# Mutations in a nanobody designed against ZapA

The target is cell division protein ZapA from Sphingobacteriales bacterium UPWRP_1: MPATTGKTELMEHGREKDIKIIIADRTYRIKVLPEDEERVNLAAKIIKHRMREMQDMYGAKDKYDYLAMAALTICVDLLEKQEQIEKDNQETGNKLTQLDEILADFISKQ

The starting binder is a 114-residue nanobody (VHH): QVQLQESGGGLVQAGGSLRLSCAASGSISSSWGMGWYRQAPGKQREFVAISILFGENYAGSVKGRFTISRDNAKNTVYLQMNSLEPEDTAVYYCNVKGAGVNYWGQGTQVTVSA

Folding the sequences together gives this model.
Amino acid sequence: MPATTGKTELMEHGREKDIKIIIADRTYRIKVLPEDEERVNLAAKIIKHRMREMQDMYGAKDKYDYLAMAALTICVDLLEKQEQIEKDNQETGNKLTQLDEILADFISKQ
Amino acid sequence: QVQLQESGGGLVQAGGSLRLSCAASGSISSSWGMGWYRQAPGKQREFVAISILFGENYAGSVKGRFTISRDNAKNTVYLQMNSLEPEDTAVYYCNVKGAGVNYWGQGTQVTVSA
Repeated sequence: MPATTGKTELMEHGREKDIKIIIADRTYRIKVLPEDEERVNLAAKIIKHRMREMQDMYGAKDKYDYLAMAALTICVDLLEKQEQIEKDNQETGNKLTQLDEILADFISKQ
Repeated sequence: QVQLQESGGGLVQAGGSLRLSCAASGSISSSWGMGWYRQAPGKQREFVAISILFGENYAGSVKGRFTISRDNAKNTVYLQMNSLEPEDTAVYYCNVKGAGVNYWGQGTQVTVSA
């Protein structure tokens, strides 16, 4: 994603809002831009749901353990998705190289 | 989509052993749980055992007699059932779940005769 960076310091002082999120029964206040609020709320919801899944599957642990389990499973899922994206990018690059070779062969034949 | 294929059920005398297998086809995550539930005639489906990234969990009624194991390279979960009792008679269902998904097999019959 190509992006031209501009000056954004003014946005920090005038546009940020405080929101409350709850993770492992603890409330955190964080500052977000309005356009990021939905994403941060969704992230907190994902952590909460993963902790509940770990509790349902594993039983008899405390909140610290369920939070660690949630974090690890989220990171495993992220790494697996990153590996797939890298594989897909490699395949696209290979196809572009094959097209370039076809074009070079065509040009060299009369 | 994920398909689950159970095998290893059958008829056995009390005190005997059986080993169930369940192979998952399709894309599953190593972070998802694979396990077993069972349903006896006229009763509700009940939890038996599950294998997740952090280890295993068992229903109290099967602890010490049943052992779950998992082969992530084959996407397969196993249930070793020892010291079987007539009360273990049920249809055993493979279950794969995590990250908001929940898949079930069609079940395999286990019958333990006195």

The site is mostly helical and lies between target residues L42 and K81. Numbering is sequential along each chain, with no antibody scheme applied. All structures and effects on binding are computed rather than measured. Each variant is compared with the parent sequence, the best design up to that point. The starting binder has no reliably modelled position on the target.

## N57→F and A99→K

With N57→F in CDR2 and A99→K in CDR3, the binder is predicted to underperform the parent sequence. The mutations add an aromatic ring and a positive charge, but neither design docks convincingly, so contacts cannot explain the decline. Both are dropped.

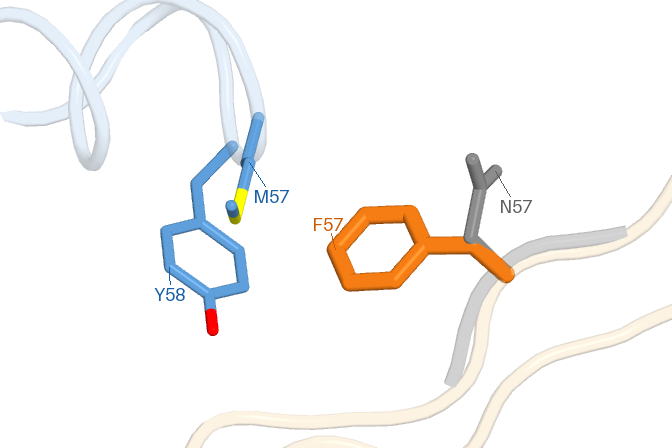
N57→F near target M57 and Y58, with the old binder laid onto the new pose, the old side chain gray, the new one orange and target residues blue. These views use one predicted model apiece and draw its polar contacts as dashes; some don't hold up in repeat predictions, and the text doesn't count them.

## I52→V and G98→P

Predicted binding with I52→V in CDR2 and G98→P in CDR3 worsens. Valine shortens a hydrophobic side chain, and proline restricts the backbone. The binder's placement stays uncertain, leaving the cause unknown, and neither mutation is kept.

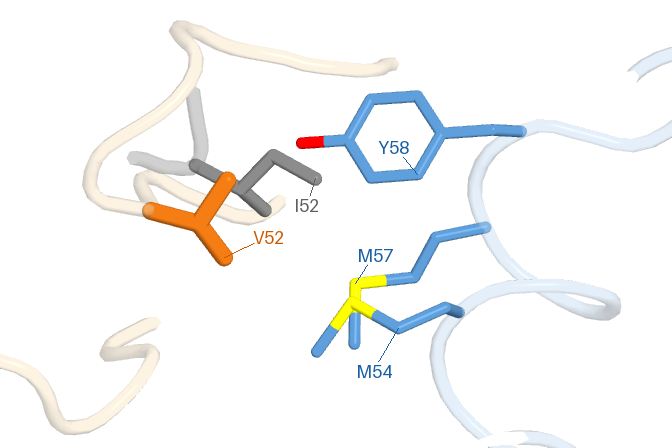
I52→V with target M54, M57 and Y58.

## S29→N, S31→N and L53→V

For this binder, S29→N and S31→N in CDR1, together with L53→V in CDR2, are predicted to hinder binding. Two polar side chains grow and a hydrophobic one shrinks, again with no dependable interface to interpret. The starting sequence remains the parent.

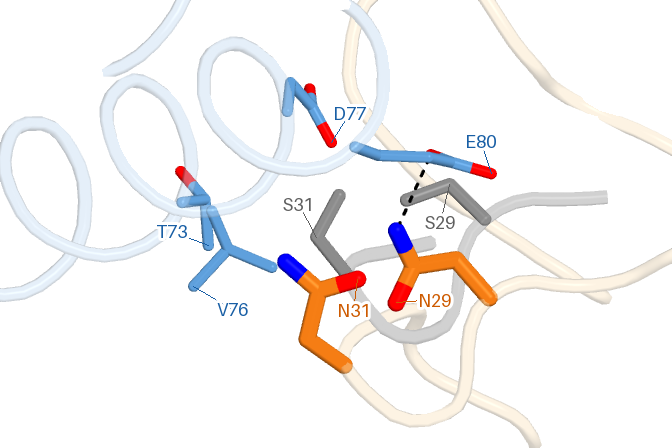
S31→N and S29→N with target T73, V76, D77 and E80.

## I50→M, L53→M and A99→N

Three changes are made to the binder: I50→M and L53→M in CDR2, and A99→N in CDR3. The predicted outcome for binding is an improvement, and a defined pose emerges. Binder M50 rests against target M57, and binder M53 against target V76. Binder N99 hydrogen-bonds to target R50 and, through its backbone, to target E53.

Flexible methionines plausibly adapt to these hydrophobic surfaces, while asparagine offers a polar group that alanine lacks. Their separate contributions are unresolved, and all three are carried forward.

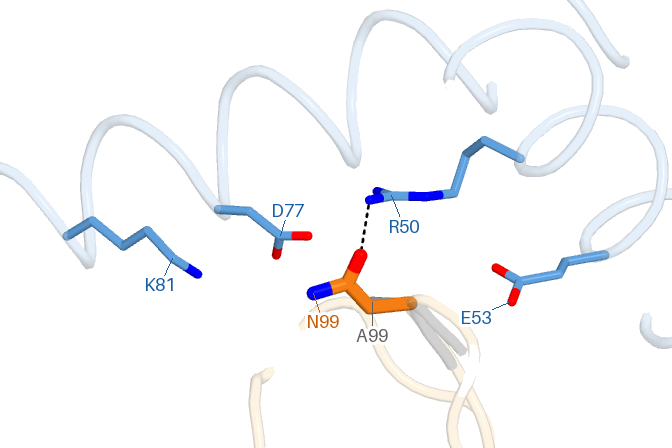
A99→N with target R50, E53, D77 and K81.

## G55→A and E56→R

With G55→A and E56→R in CDR2, predicted binding comes out weaker than for the parent sequence. Both original residues only graze target Y58, yet the variant has no reliable pose. Lost glycine flexibility or the charge reversal could be responsible. The parent is retained.

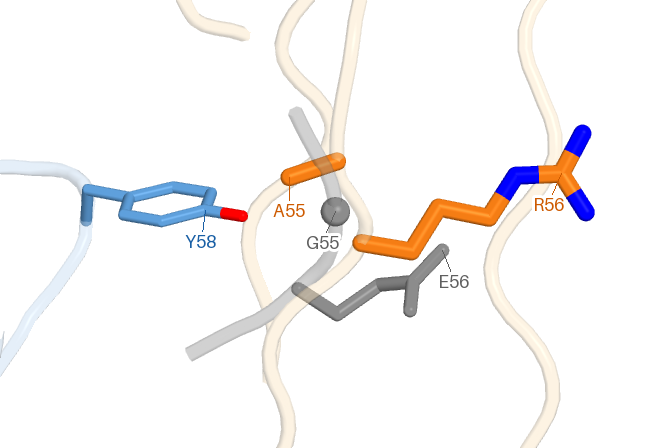
G55→A and E56→R with target Y58.

## G100→L and V101→S

With G100→L and V101→S in CDR3, the binder is predicted to outperform the parent sequence. Binder L100 trades the glycine's backbone hydrogen bond to target E53 for packing against target K45 and I46, probably covering nonpolar surface that glycine cannot reach. Binder S101 brushes target H49, whereas the valine had no consistent partner.

In CDR1, binder S29 and S31 lose hydrogen bonds to target D77, while S31 gains one to the backbone of target T73 and binder S30 gains one to target E80. Both mutations enter the parent.

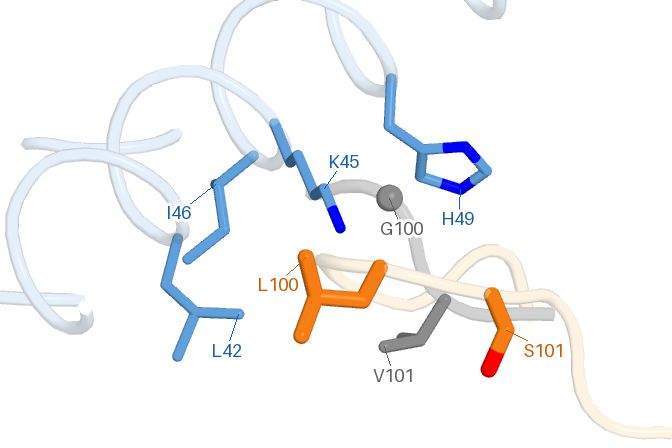
G100→L and V101→S with target L42, K45, I46 and H49, the old binder laid onto the new pose.

## L100→I and N102→D

Predicted binding with L100→I and N102→D in CDR3 improves. Binder I100 lies against target L42 and K45, where leucine met K45 and I46. Binder D102 preserves the asparagine's hydrogen bond to target H49, and its negative charge may suit this basic stretch of helix. The contacts change too little to assign credit, and both mutations are kept.

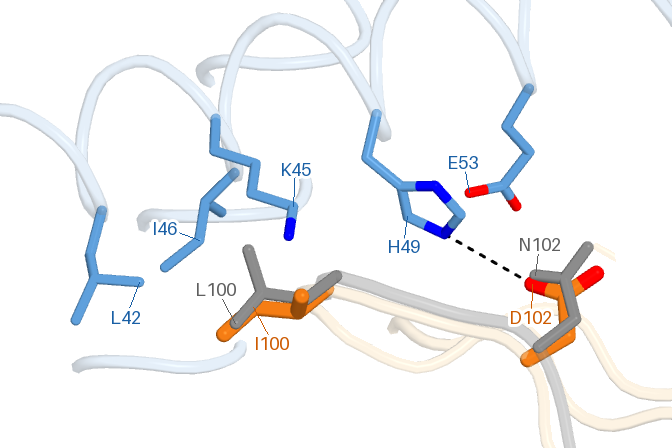
L100→I and N102→D with target L42, K45, I46, H49 and E53.

## G55→Y and I100→L

For this binder, G55→Y in CDR2 with I100→L in CDR3 is predicted to hinder binding severely. Binder Y55 settles against target Y58, which glycine hardly reached, and binder L100 adds target I46 to its contacts with L42 and K45.

Elsewhere, binder W32 loses its packing against target R50 and its hydrogen bond to target D77, and binder framework residue F47 leaves target M57. The local gains apparently come at the expense of the wider fit. The variant is discarded.

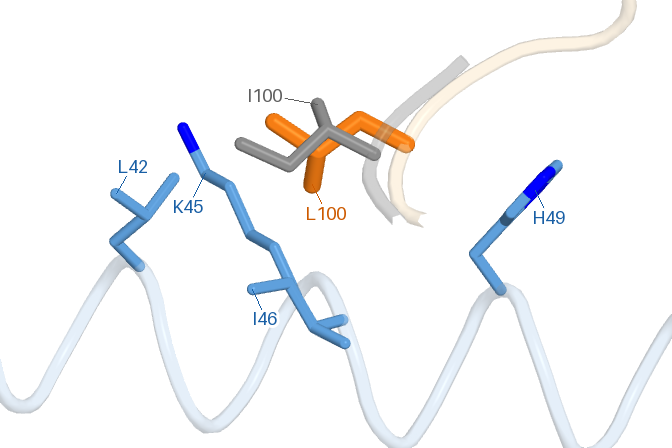
I100→L with target L42, K45, I46 and H49.

## S29→H and K97→Y

Two changes are made to the binder: S29→H in CDR1 and K97→Y in CDR3. The predicted outcome for binding is a steep decline, with no credible pose. In the parent, binder S29 touches target D77 and hydrogen-bonds to E80. Binder K97 lies along target E53 and makes a backbone hydrogen bond to target R50. The rings may fit poorly, and tyrosine removes a positive charge beside a glutamate. Neither is adopted.

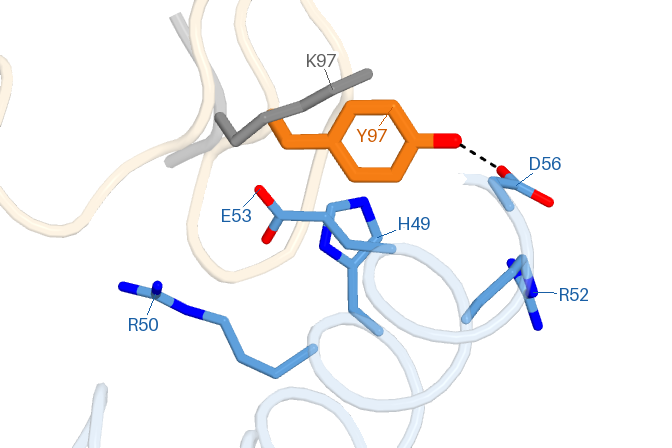
K97→Y with target H49, R50, R52, E53 and D56.

## I52→G and G55→Y

With I52→G and G55→Y in CDR2, predicted binding comes out stronger than for the parent sequence. Binder position 52 gives up its contacts with target M57 and Y58. Binder Y55, replacing a glycine that only skimmed Y58, now covers both, along with target E53 and M54, and hydrogen-bonds to E53. Binder G33 gains a backbone hydrogen bond to target E53, and binder N57 bonds to the backbone of target D56, although binder F54 loses target M54 and Y58.

The same tyrosine fared poorly alongside binder I52 and L100. Removing the isoleucine at 52 probably makes room for the ring, though no variant isolates this effect. Both mutations are carried forward.

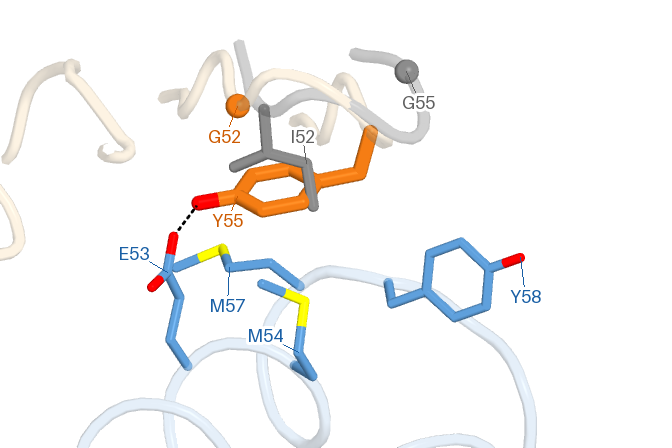
G55→Y and I52→G with target E53, M54, M57 and Y58.

## Y55→K and G98→D

With Y55→K in CDR2 and G98→D in CDR3, the binder is predicted to underperform the parent sequence by a wide margin. Binder K55 replaces the tyrosine's broad contacts with only a backbone hydrogen bond to target Y58. Binder D98 loses the glycine's backbone bond to target H49 and sits loosely by target H49, R50 and E53. Binder W32 also loses target R50 and D77. Lysine seems a poor substitute for the ring, and aspartate may disturb the close approach of CDR3. The parent stands.

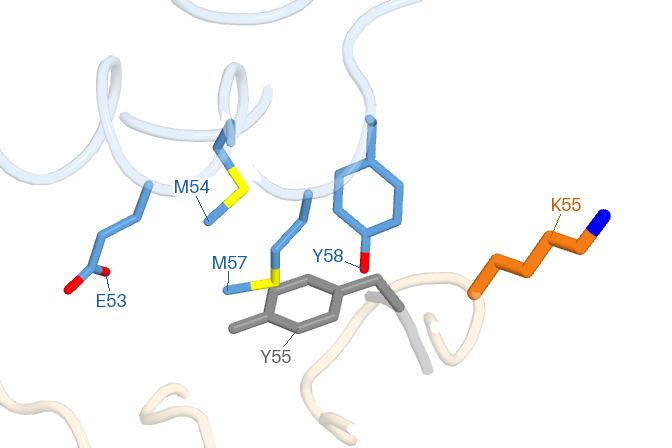
Y55→K with target E53, M54, M57 and Y58.

## Y55→G and N99→A

Predicted binding with Y55→G in CDR2 and N99→A in CDR3 worsens sharply. Binder G55 manages only a backbone hydrogen bond to target Y58. Binder N99 had packed against target I46 and hydrogen-bonded to target H49 and R50, whereas alanine merely skims all three. Two well-connected side chains disappear together, so either loss may dominate. Neither reversion is kept.

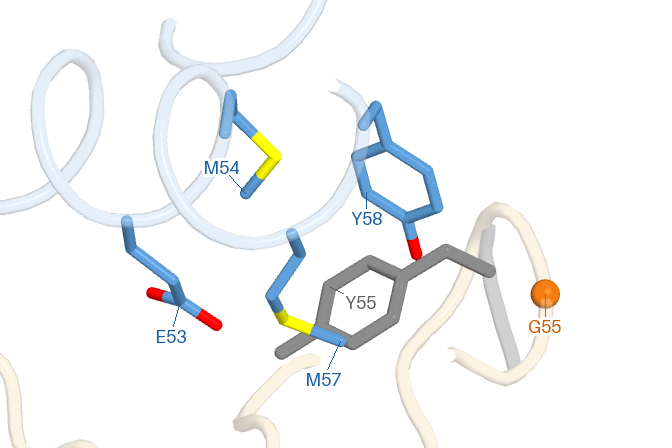
Y55→G with target E53, M54, M57 and Y58.

## F54→L and K97→E

For this binder, F54→L in CDR2 with K97→E in CDR3 is predicted to hinder binding greatly. Binder L54 retains the phenylalanine's contacts with target M69 and L72 and adds Y58. Binder E97 swaps the backbone hydrogen bond to target R50 for a bond to target H49, and remains against target E53.

Repulsion between the two glutamates is a plausible cause, although the leucine cannot be excluded. Binder W32 also loses target R50. Both mutations are dropped.

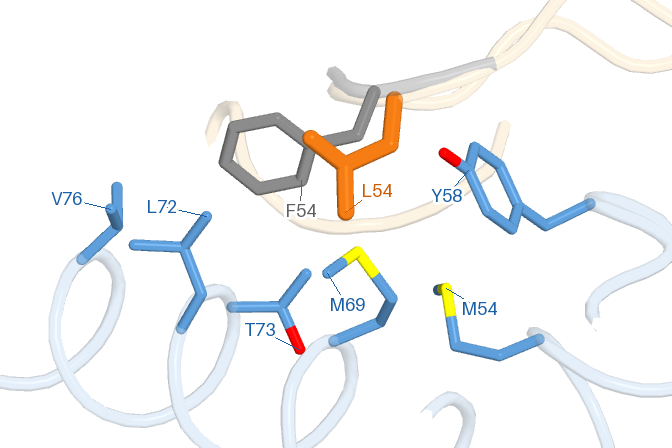
F54→L with target M54, Y58, M69, L72, T73 and V76.

## S29→T and Y55→T

Two changes are made to the binder: S29→T in CDR1 and Y55→T in CDR2. The predicted outcome for binding is a large decline. Binder T29 hydrogen-bonds to target D77 instead of E80, and binder T55 makes only a backbone bond to target Y58. Threonine has a hydroxyl but presumably lacks the tyrosine's reach to target E53. Binder W32 again loses target R50 and D77. The parent is unchanged.

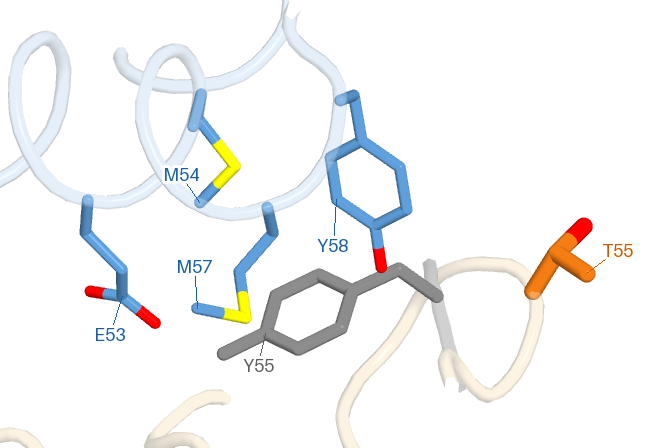
Y55→T with target E53, M54, M57 and Y58.

## F54→G and I100→N

With F54→G in CDR2 and I100→N in CDR3, predicted binding comes out far weaker than for the parent sequence, and the pose becomes unreliable. Glycine removes the ring that lay against target M69 and L72. Binder I100 only lightly touches target L42, I46 and H49 in this parent, so the lost ring may matter more, but the effects are not separated. Neither mutation is retained.

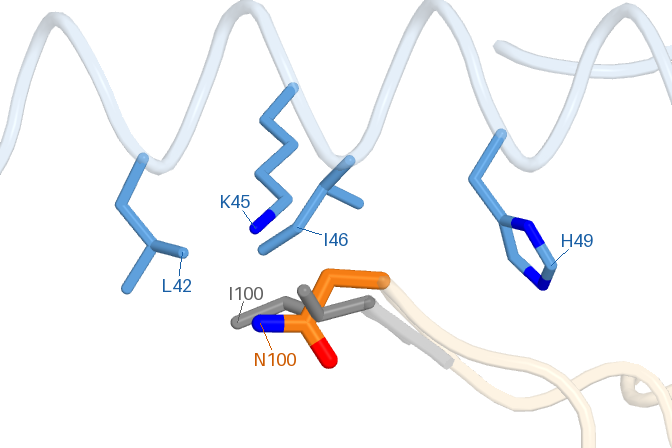
I100→N with target L42, K45, I46 and H49.

## S31→N and Y55→G

With S31→N in CDR1 and Y55→G in CDR2, the binder is predicted to underperform the parent sequence. Binder N31 hydrogen-bonds to target D77 and E80, replacing the serine's contacts with target T73 and V76, while binder S29 loses both acidic partners. Binder G55 again makes only a backbone bond to target Y58. The new bonds apparently fail to offset these losses, and the parent is kept.

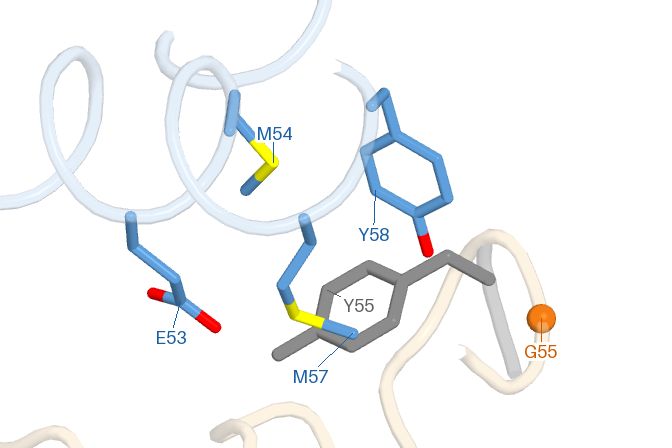
Y55→G with target E53, M54, M57 and Y58.

## Final design and preferences of the site

The best design carries I50→M, I52→G, L53→M, G55→Y, A99→N, G100→I, V101→S and N102→D: QVQLQESGGGLVQAGGSLRLSCAASGSISSSWGMGWYRQAPGKQREFVAMSGMFYENYAGSVKGRFTISRDNAKNTVYLQMNSLEPEDTAVYYCNVKGNISDYWGQGTQVTVSA

Its predicted binding is far better than that of the starting binder, and its interface is modelled with moderate confidence.

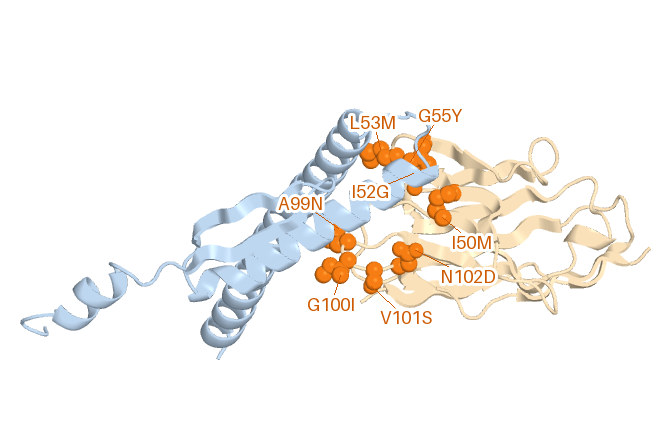
The final complex, with the target pale blue, the binder pale orange and side chains that differ from the start as orange spheres.

The predictions favor a hydrophobic CDR2 centered on binder Y55, paired with glycine at 52, so that the ring covers target M54, M57 and Y58 and the hydroxyl can reach E53. Binder F47 and M50 add nonpolar contact with target M57, while binder M53 and F54 cover target M69, L72 and V76.

Polar contacts flank this core. In CDR1, the favored design keeps serines at 29 to 31 near target T73, D77 and E80, with binder W32 bridging target R50 and D77. In CDR3, it places binder K97 beside target E53, and binder G98, N99 and D102 in hydrogen bonds with target H49 or R50, with an aliphatic residue at 100.

The predictions disfavor variants that replace binder Y55 with glycine, threonine or lysine, shrink F54, put acids at 97 or 98, enlarge S29 or S31, or pull W32 off the target. Because mutations were always tested in combination, these preferences for individual positions remain inferences.